Side-chain changes in a nanobody designed against riboflavin kinase

The starting design was a nanobody of 116 residues, modelled against riboflavin kinase from an uncultured Sellimonas species, possibly just one domain of that enzyme. Every structure and binding outcome here was computed, and none was measured.

Target sequence: MYRLEGIIVHGKGNGRKVGMPTANLQYEEGAELPGRGVYGVIAWVDGKRYAGVTNVGTRPSVDNDPKVTVETYLPGVDMDLYGKEMKIEFHLFLRGIQKFESLAEVKKQVDRDVRRTRDYFRDRFPGGVDNHEEERTEEN

Starting nanobody: EVQLQASGGGLVQAGGSLRLSCAASRSLSDFLNLGWYRQAPGKQRELVASIPSNNFKIYPDSVKGRFAISRDNAENTVYLQMNSLKPEDTAVYYCNTIDEDGREFWGQGTQVTVSS

The predicted pose of the binder on its target:
């Protein structure tokens, strides 16, 4: 799988505005980067693996520093991961980059992205993932 | 409903090449992901190649540099070019599509056998 590695840093805070803080990846200069879009991923931190949603975008160029941003949301994971190393495996393309009219619309779309990512990995990782998630109740 | 017809498998010597084709009953632009999977006897089905709508192709390490996925939107056909084939590539190969809702559609498999 294509992988991108780096240090987790704080993002611009848009995810925090909707209760979805992101782990931003500070990657090495010259790293090969994936195409722009939103991806279902597996993120590795401290020997644990997490299912997540990664946004690969760009910030506007102001002077001389156009940069591809790599922002990962890990559902149900404590955000005490800043400063740690993270490796991101890119498995599923979810959608292109979209503009939203409100933070409520952002939250709705990210919730769909998470659901599709969970569904995709459910049967592809028999050992499971380390995210905290609500238990599903099965009735017989 | 979506129908996918995979073809182009066969017997080939190690080091040889094959090209698989997957004809779709609908426009390829209806899907977010187009891909190929394979399954050898006694193993789990595994991804071989994916081409999403943003054209960032995804390959596992086992085939990277040897296999190439492509598509022809006019013919509604997805291709897998397989070069430098190894006996370990012997499997049934399946094409797959994923729509914007995450629903998967599968073709019937085509056998690829690589002899030493």

Residues are numbered sequentially along each chain, not by an antibody scheme. The nanobody's CDR2 lay across target strands and loops: Pro52 rested on Phe93, Asn54 hydrogen-bonded to Tyr39 and the Arg36 backbone, Phe56 lay against Tyr2, Pro34, Gly35 and Tyr39, and Ile58 met Met1. In CDR1, Asn33 bonded to the target's Phe93 backbone. Framework Tyr37 and CDR3 Glu104 reached the target's helical Tyr120 and Arg124, while framework Leu47 and Asp61 met its Met1 and Arg3. Each variant was made from the baseline, the best design up to that point, and all substitutions are in the binder.

1. Ile58Leu changed a CDR2 residue that had packed on the target's Met1. The predicted effect was favorable for binding, and this became the baseline. Leu58 only grazed the target's Met1, Tyr2, Phe90, His91 and Leu92, while binder Pro60 gained contact with Met1. Moving the branch point away from the backbone may have let this segment settle more comfortably.

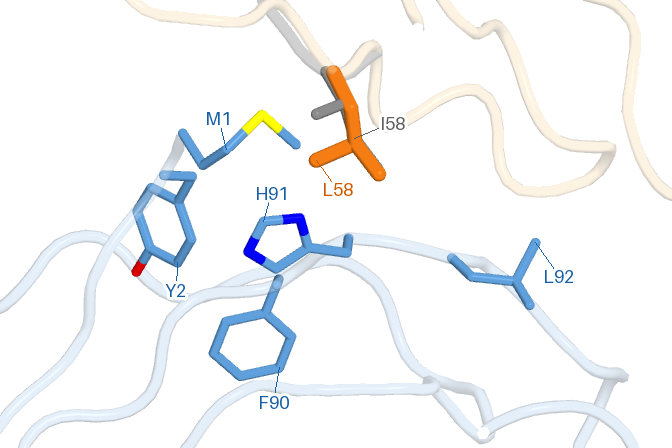
Ile58Leu beside target Met1, Tyr2 and Phe90 to Leu92, with the old side chain in gray, the new in orange and the target in blue. Throughout, dashed lines are the polar contacts of just the one model drawn; the text follows the consensus of the predictions, so the two can differ.

2. Ser53Gly + Phe56Ser altered CDR2, where Ser53 had brushed target Phe93 and Phe56 had packed on target Tyr2 and Pro34. The pair was predicted to make the nanobody bind much worse. Ser56 kept Pro34 and bonded to the Gly35 backbone, but the pose shifted and binder Asn54 lost its contacts. Losing the ring probably mattered, though glycine may also have loosened the loop.

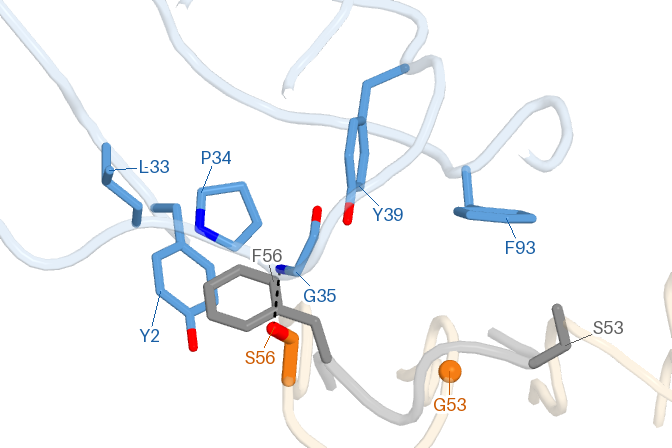
Ser53Gly + Phe56Ser with target Tyr2, Pro34, Gly35, Tyr39 and Phe93.

3. Asn33Tyr + Phe56Tyr enlarged a CDR1 residue lightly touching target Phe93 and added a hydroxyl to the ring on target Tyr2 and Pro34. This variant was expected to bind far less tightly than the baseline. No reliable pose emerged, so crowding by either tyrosine remained a guess.

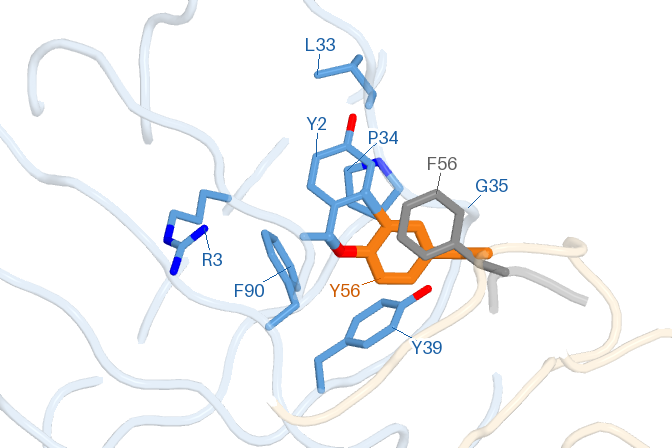
Phe56Tyr with target Tyr2, Pro34, Gly35, Tyr39 and Phe90.

4. Glu104Gln neutralized the CDR3 residue that had formed a salt bridge with target Arg124. Against the baseline, the computed outcome was a loss. Gln104 held no lasting contact. Since the two side chains are similar in size, the charge was probably what counted.

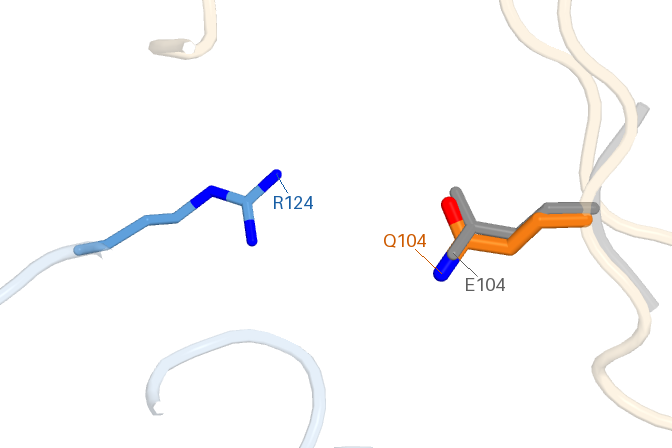
Glu104Gln with target Arg124.

5. Gly102Asp added an acid in CDR3, where glycine had just reached target Arg116. The prediction was a large regression from the baseline. Asp102 packed on Arg116 and formed a salt bridge with it, so the contacts did not explain the result. The loop may have needed a backbone shape that glycine adopts easily.

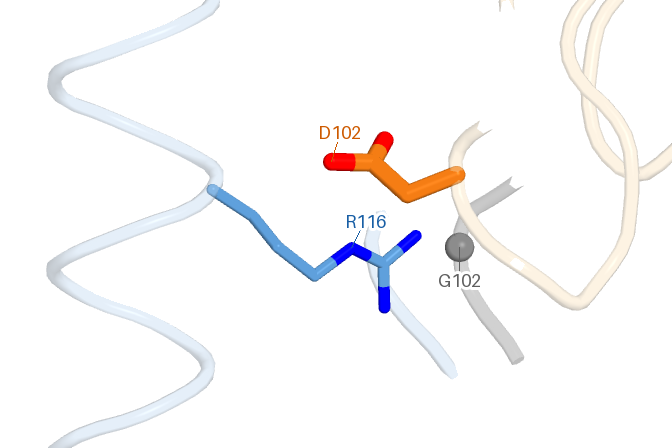
Gly102Asp with target Arg116.

6. Phe56Leu put an aliphatic side chain in place of the ring on target Tyr2 and Pro34. The modelled effect was strongly unfavorable for binding, and the nanobody could not be placed with confidence. Hydrophobicity alone was apparently insufficient, perhaps because a flat aromatic face stacks particularly well on proline.

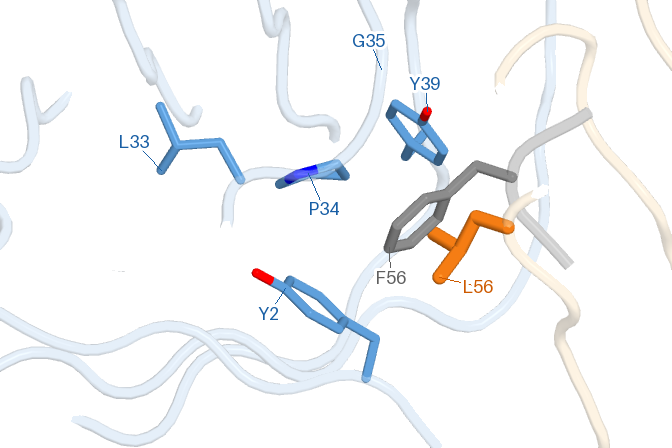
Phe56Leu with target Tyr2, Leu33, Pro34, Gly35 and Tyr39.

7. Phe56Val placed a smaller, beta-branched residue at the same site against target Tyr2 and Pro34. It was predicted to make the nanobody bind much worse. Again there was no dependable pose, consistent with a need for phenylalanine's size and shape.

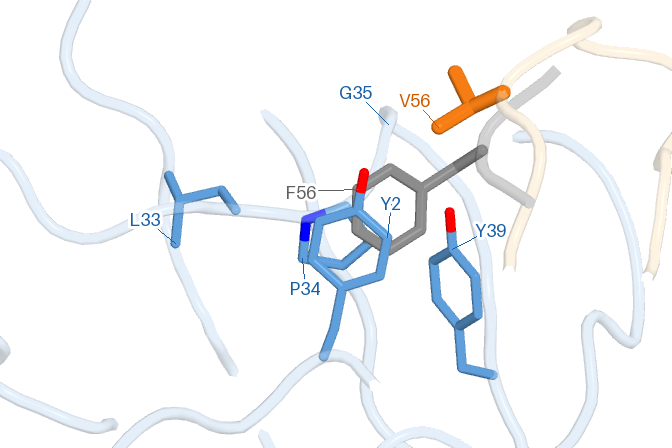
Phe56Val with target Tyr2, Leu33, Pro34, Gly35 and Tyr39.

8. Asn54Phe + Tyr59Met changed two CDR2 residues. Asn54 had bonded to target Tyr39 and the Arg36 backbone and rested on Phe93, while Tyr59 had skimmed target Met1. The variant was computed to bind far less tightly than the baseline. Met59 still skimmed Met1, but Phe54 found no steady partner, the pose moved, and the salt bridge to target Arg124 broke. Phenylalanine cannot replace an amide's hydrogen bonds, a plausible cause that this pair did not isolate.

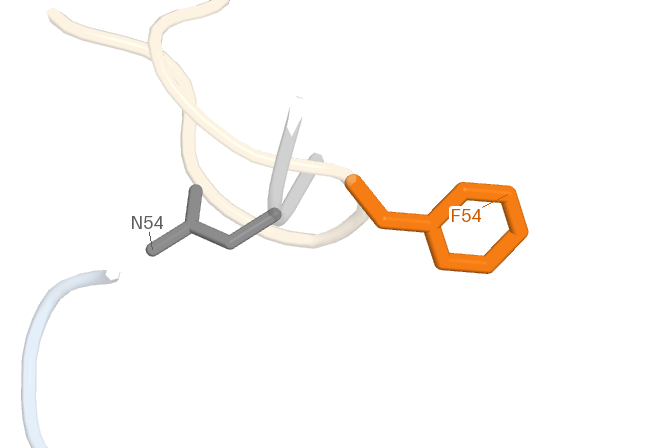
Asn54Phe, with the old binder laid onto the new pose and no target residue near enough to draw.

9. Phe56Val + Gly102Trp shrank the residue on target Tyr2 and Pro34 and enlarged the one beside target Arg116. The predicted outcome was a heavy loss against the baseline. Val56 kept both partners and Trp102 packed on target Leu92, Leu94 and Arg116, but binder Pro60 and Asp61 let go of Met1. The added packing evidently could not make up for valine, which had already fared badly alone.

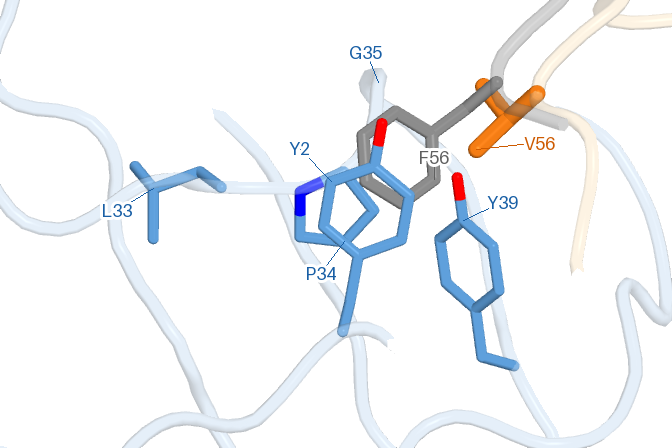
Phe56Val with target Tyr2, Leu33, Pro34, Gly35 and Tyr39.

10. Phe56Asp + Ile98Tyr replaced the ring on target Tyr2 and Pro34, along with a CDR3 residue in faint contact with target Leu92 and Arg116. The model indicated a steep regression from the baseline and gave no trustworthy pose. A charge would be expected to suit phenylalanine's nonpolar site poorly, but the role of Tyr98 was unresolved.

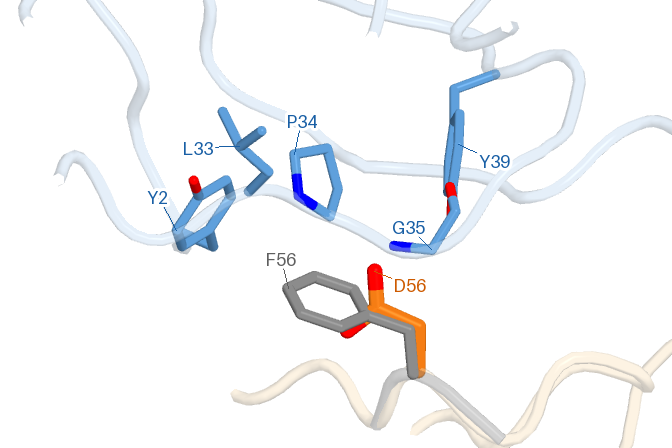
Phe56Asp, laid onto the earlier design's pose, with target Tyr2, Pro34, Gly35 and Tyr39.

11. Pro52Phe + Glu104Asp enlarged the CDR2 residue resting on target Phe93 and shortened the acid paired with target Arg124. The predicted effect was favorable for binding, and both substitutions entered the baseline. Phe52 spread over target Tyr39, His91, Leu92 and Phe93, and Asp104 kept the salt bridge despite lying near target Asp123. Binder Tyr37 gained a hydrogen bond to Arg124 and Ile98 packed on target Tyr120, while Asn54 retained only its bond to Tyr39. Broader coverage of the aromatic strand surface was a likely benefit, although neither substitution was tested alone.

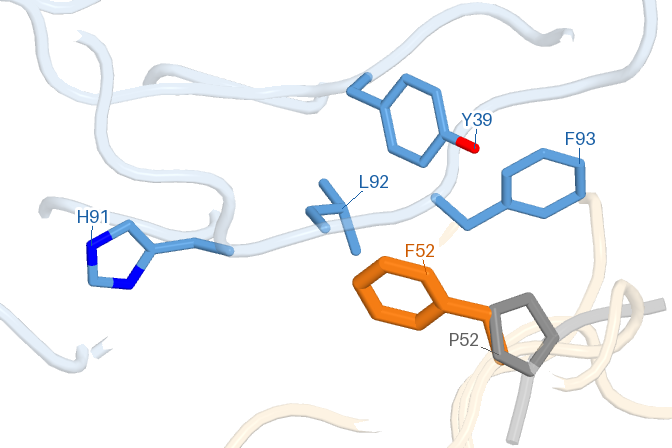
Pro52Phe with target Tyr39, His91, Leu92 and Phe93.

12. Asn54Gln + Leu58Met lengthened the amide bonded to target Tyr39 and replaced the leucine now packed on target Met1, Tyr2 and His91. Together they were expected to make the nanobody bind much worse. Gln54 lost the bond and merely brushed target Gly35 and Arg36, while Met58 moved onto Tyr2 and Phe90. The bond may have required asparagine's exact reach, though methionine could have shared the cost.

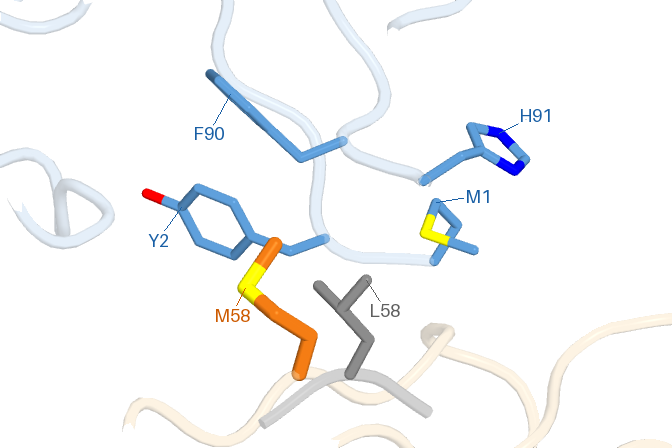
Leu58Met with target Met1, Tyr2, Phe90 and His91.

13. Asn54Leu + Ile98Val changed the amide bonded to target Tyr39 and trimmed the side chain on target Tyr120. This variant was predicted to bind far less tightly than the baseline, and its placement was uncertain. Leucine resembles asparagine in size but cannot make that bond, and valine may also have thinned the packing on the helix.

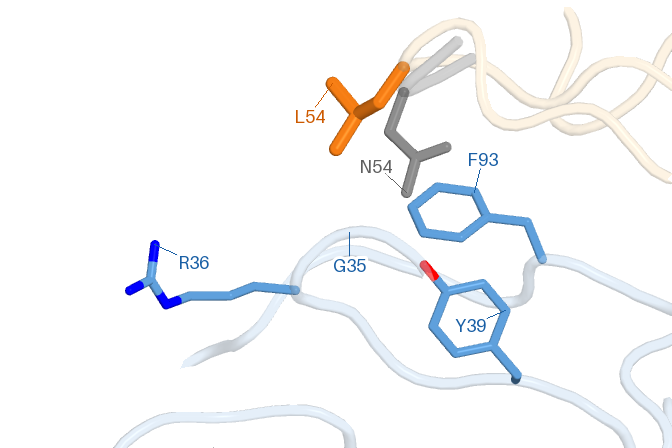
Asn54Leu, laid onto the earlier design's pose, with target Gly35, Arg36, Tyr39 and Phe93.

14. Asp104Pro replaced the acid that paired with target Arg124 and lay near target Asp123. Relative to the baseline, the computed outcome was a loss. Pro104 made no stable contact, and binder Glu100 lost its backbone bond to target Arg116. As with glutamine, the missing charge was the likely reason, and proline may also have distorted CDR3.

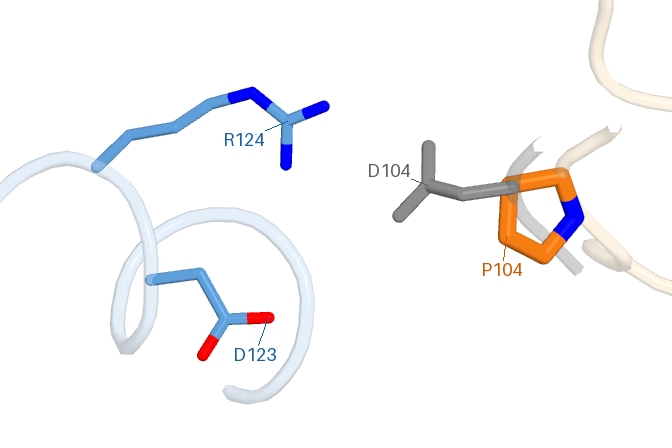
Asp104Pro with target Asp123 and Arg124.

15. Ser53Arg + Leu58Asn changed the residue barely reaching target Phe93 and the one packed on target Met1, Tyr2 and His91. The prediction was an improvement on the baseline, and both were kept. Arg53 packed on Phe93, while Asn58 stayed on Met1 and bonded to the target's Phe90 backbone. Binder Phe52 also gained Phe90, though Phe56 left Tyr2. A long side chain over the aromatic ring and an amide meeting the strand backbone could each have helped.

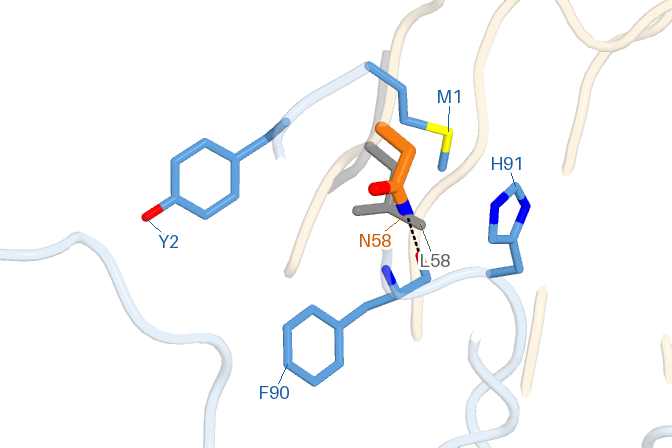
Leu58Asn with target Met1, Tyr2, Phe90 and His91.

That variant was the best overall, differing from the start by Pro52Phe + Ser53Arg + Ile58Asn + Glu104Asp. It had a confidently modelled interface and was predicted to bind far better than the starting design.

Final nanobody: EVQLQASGGGLVQAGGSLRLSCAASRSLSDFLNLGWYRQAPGKQRELVASIFRNNFKNYPDSVKGRFAISRDNAENTVYLQMNSLKPEDTAVYYCNTIDEDGRDFWGQGTQVTVSS

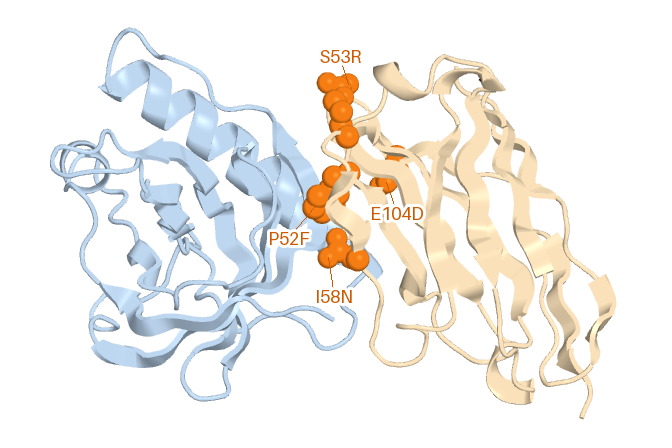
The final complex, with the target in pale blue, the binder in pale orange and side chains that differ from the start as orange spheres.

The predictions favored a binder that covered the target's Tyr39 and Phe90 to Phe93 while also holding Pro34 and the helix bearing Arg116, Tyr120 and Arg124. On the binder, this meant phenylalanine at 56 against Pro34, and phenylalanine at 52 with arginine at 53 over the strand, although those two each arrived with another substitution. Asparagine suited 54 for its bond to Tyr39, a conclusion also drawn from paired changes. Position 58 accepted leucine or, alongside Arg53, an asparagine bonded to the strand backbone. An acid at 104 engaged Arg124, supported by binder Tyr37 and Ile98 on the same helix.

The predictions disfavored every tested replacement of Phe56 or Asn54, removal of the charge at 104, and the side chains tried in place of Gly102, where even a new salt bridge came with much weaker modelled binding.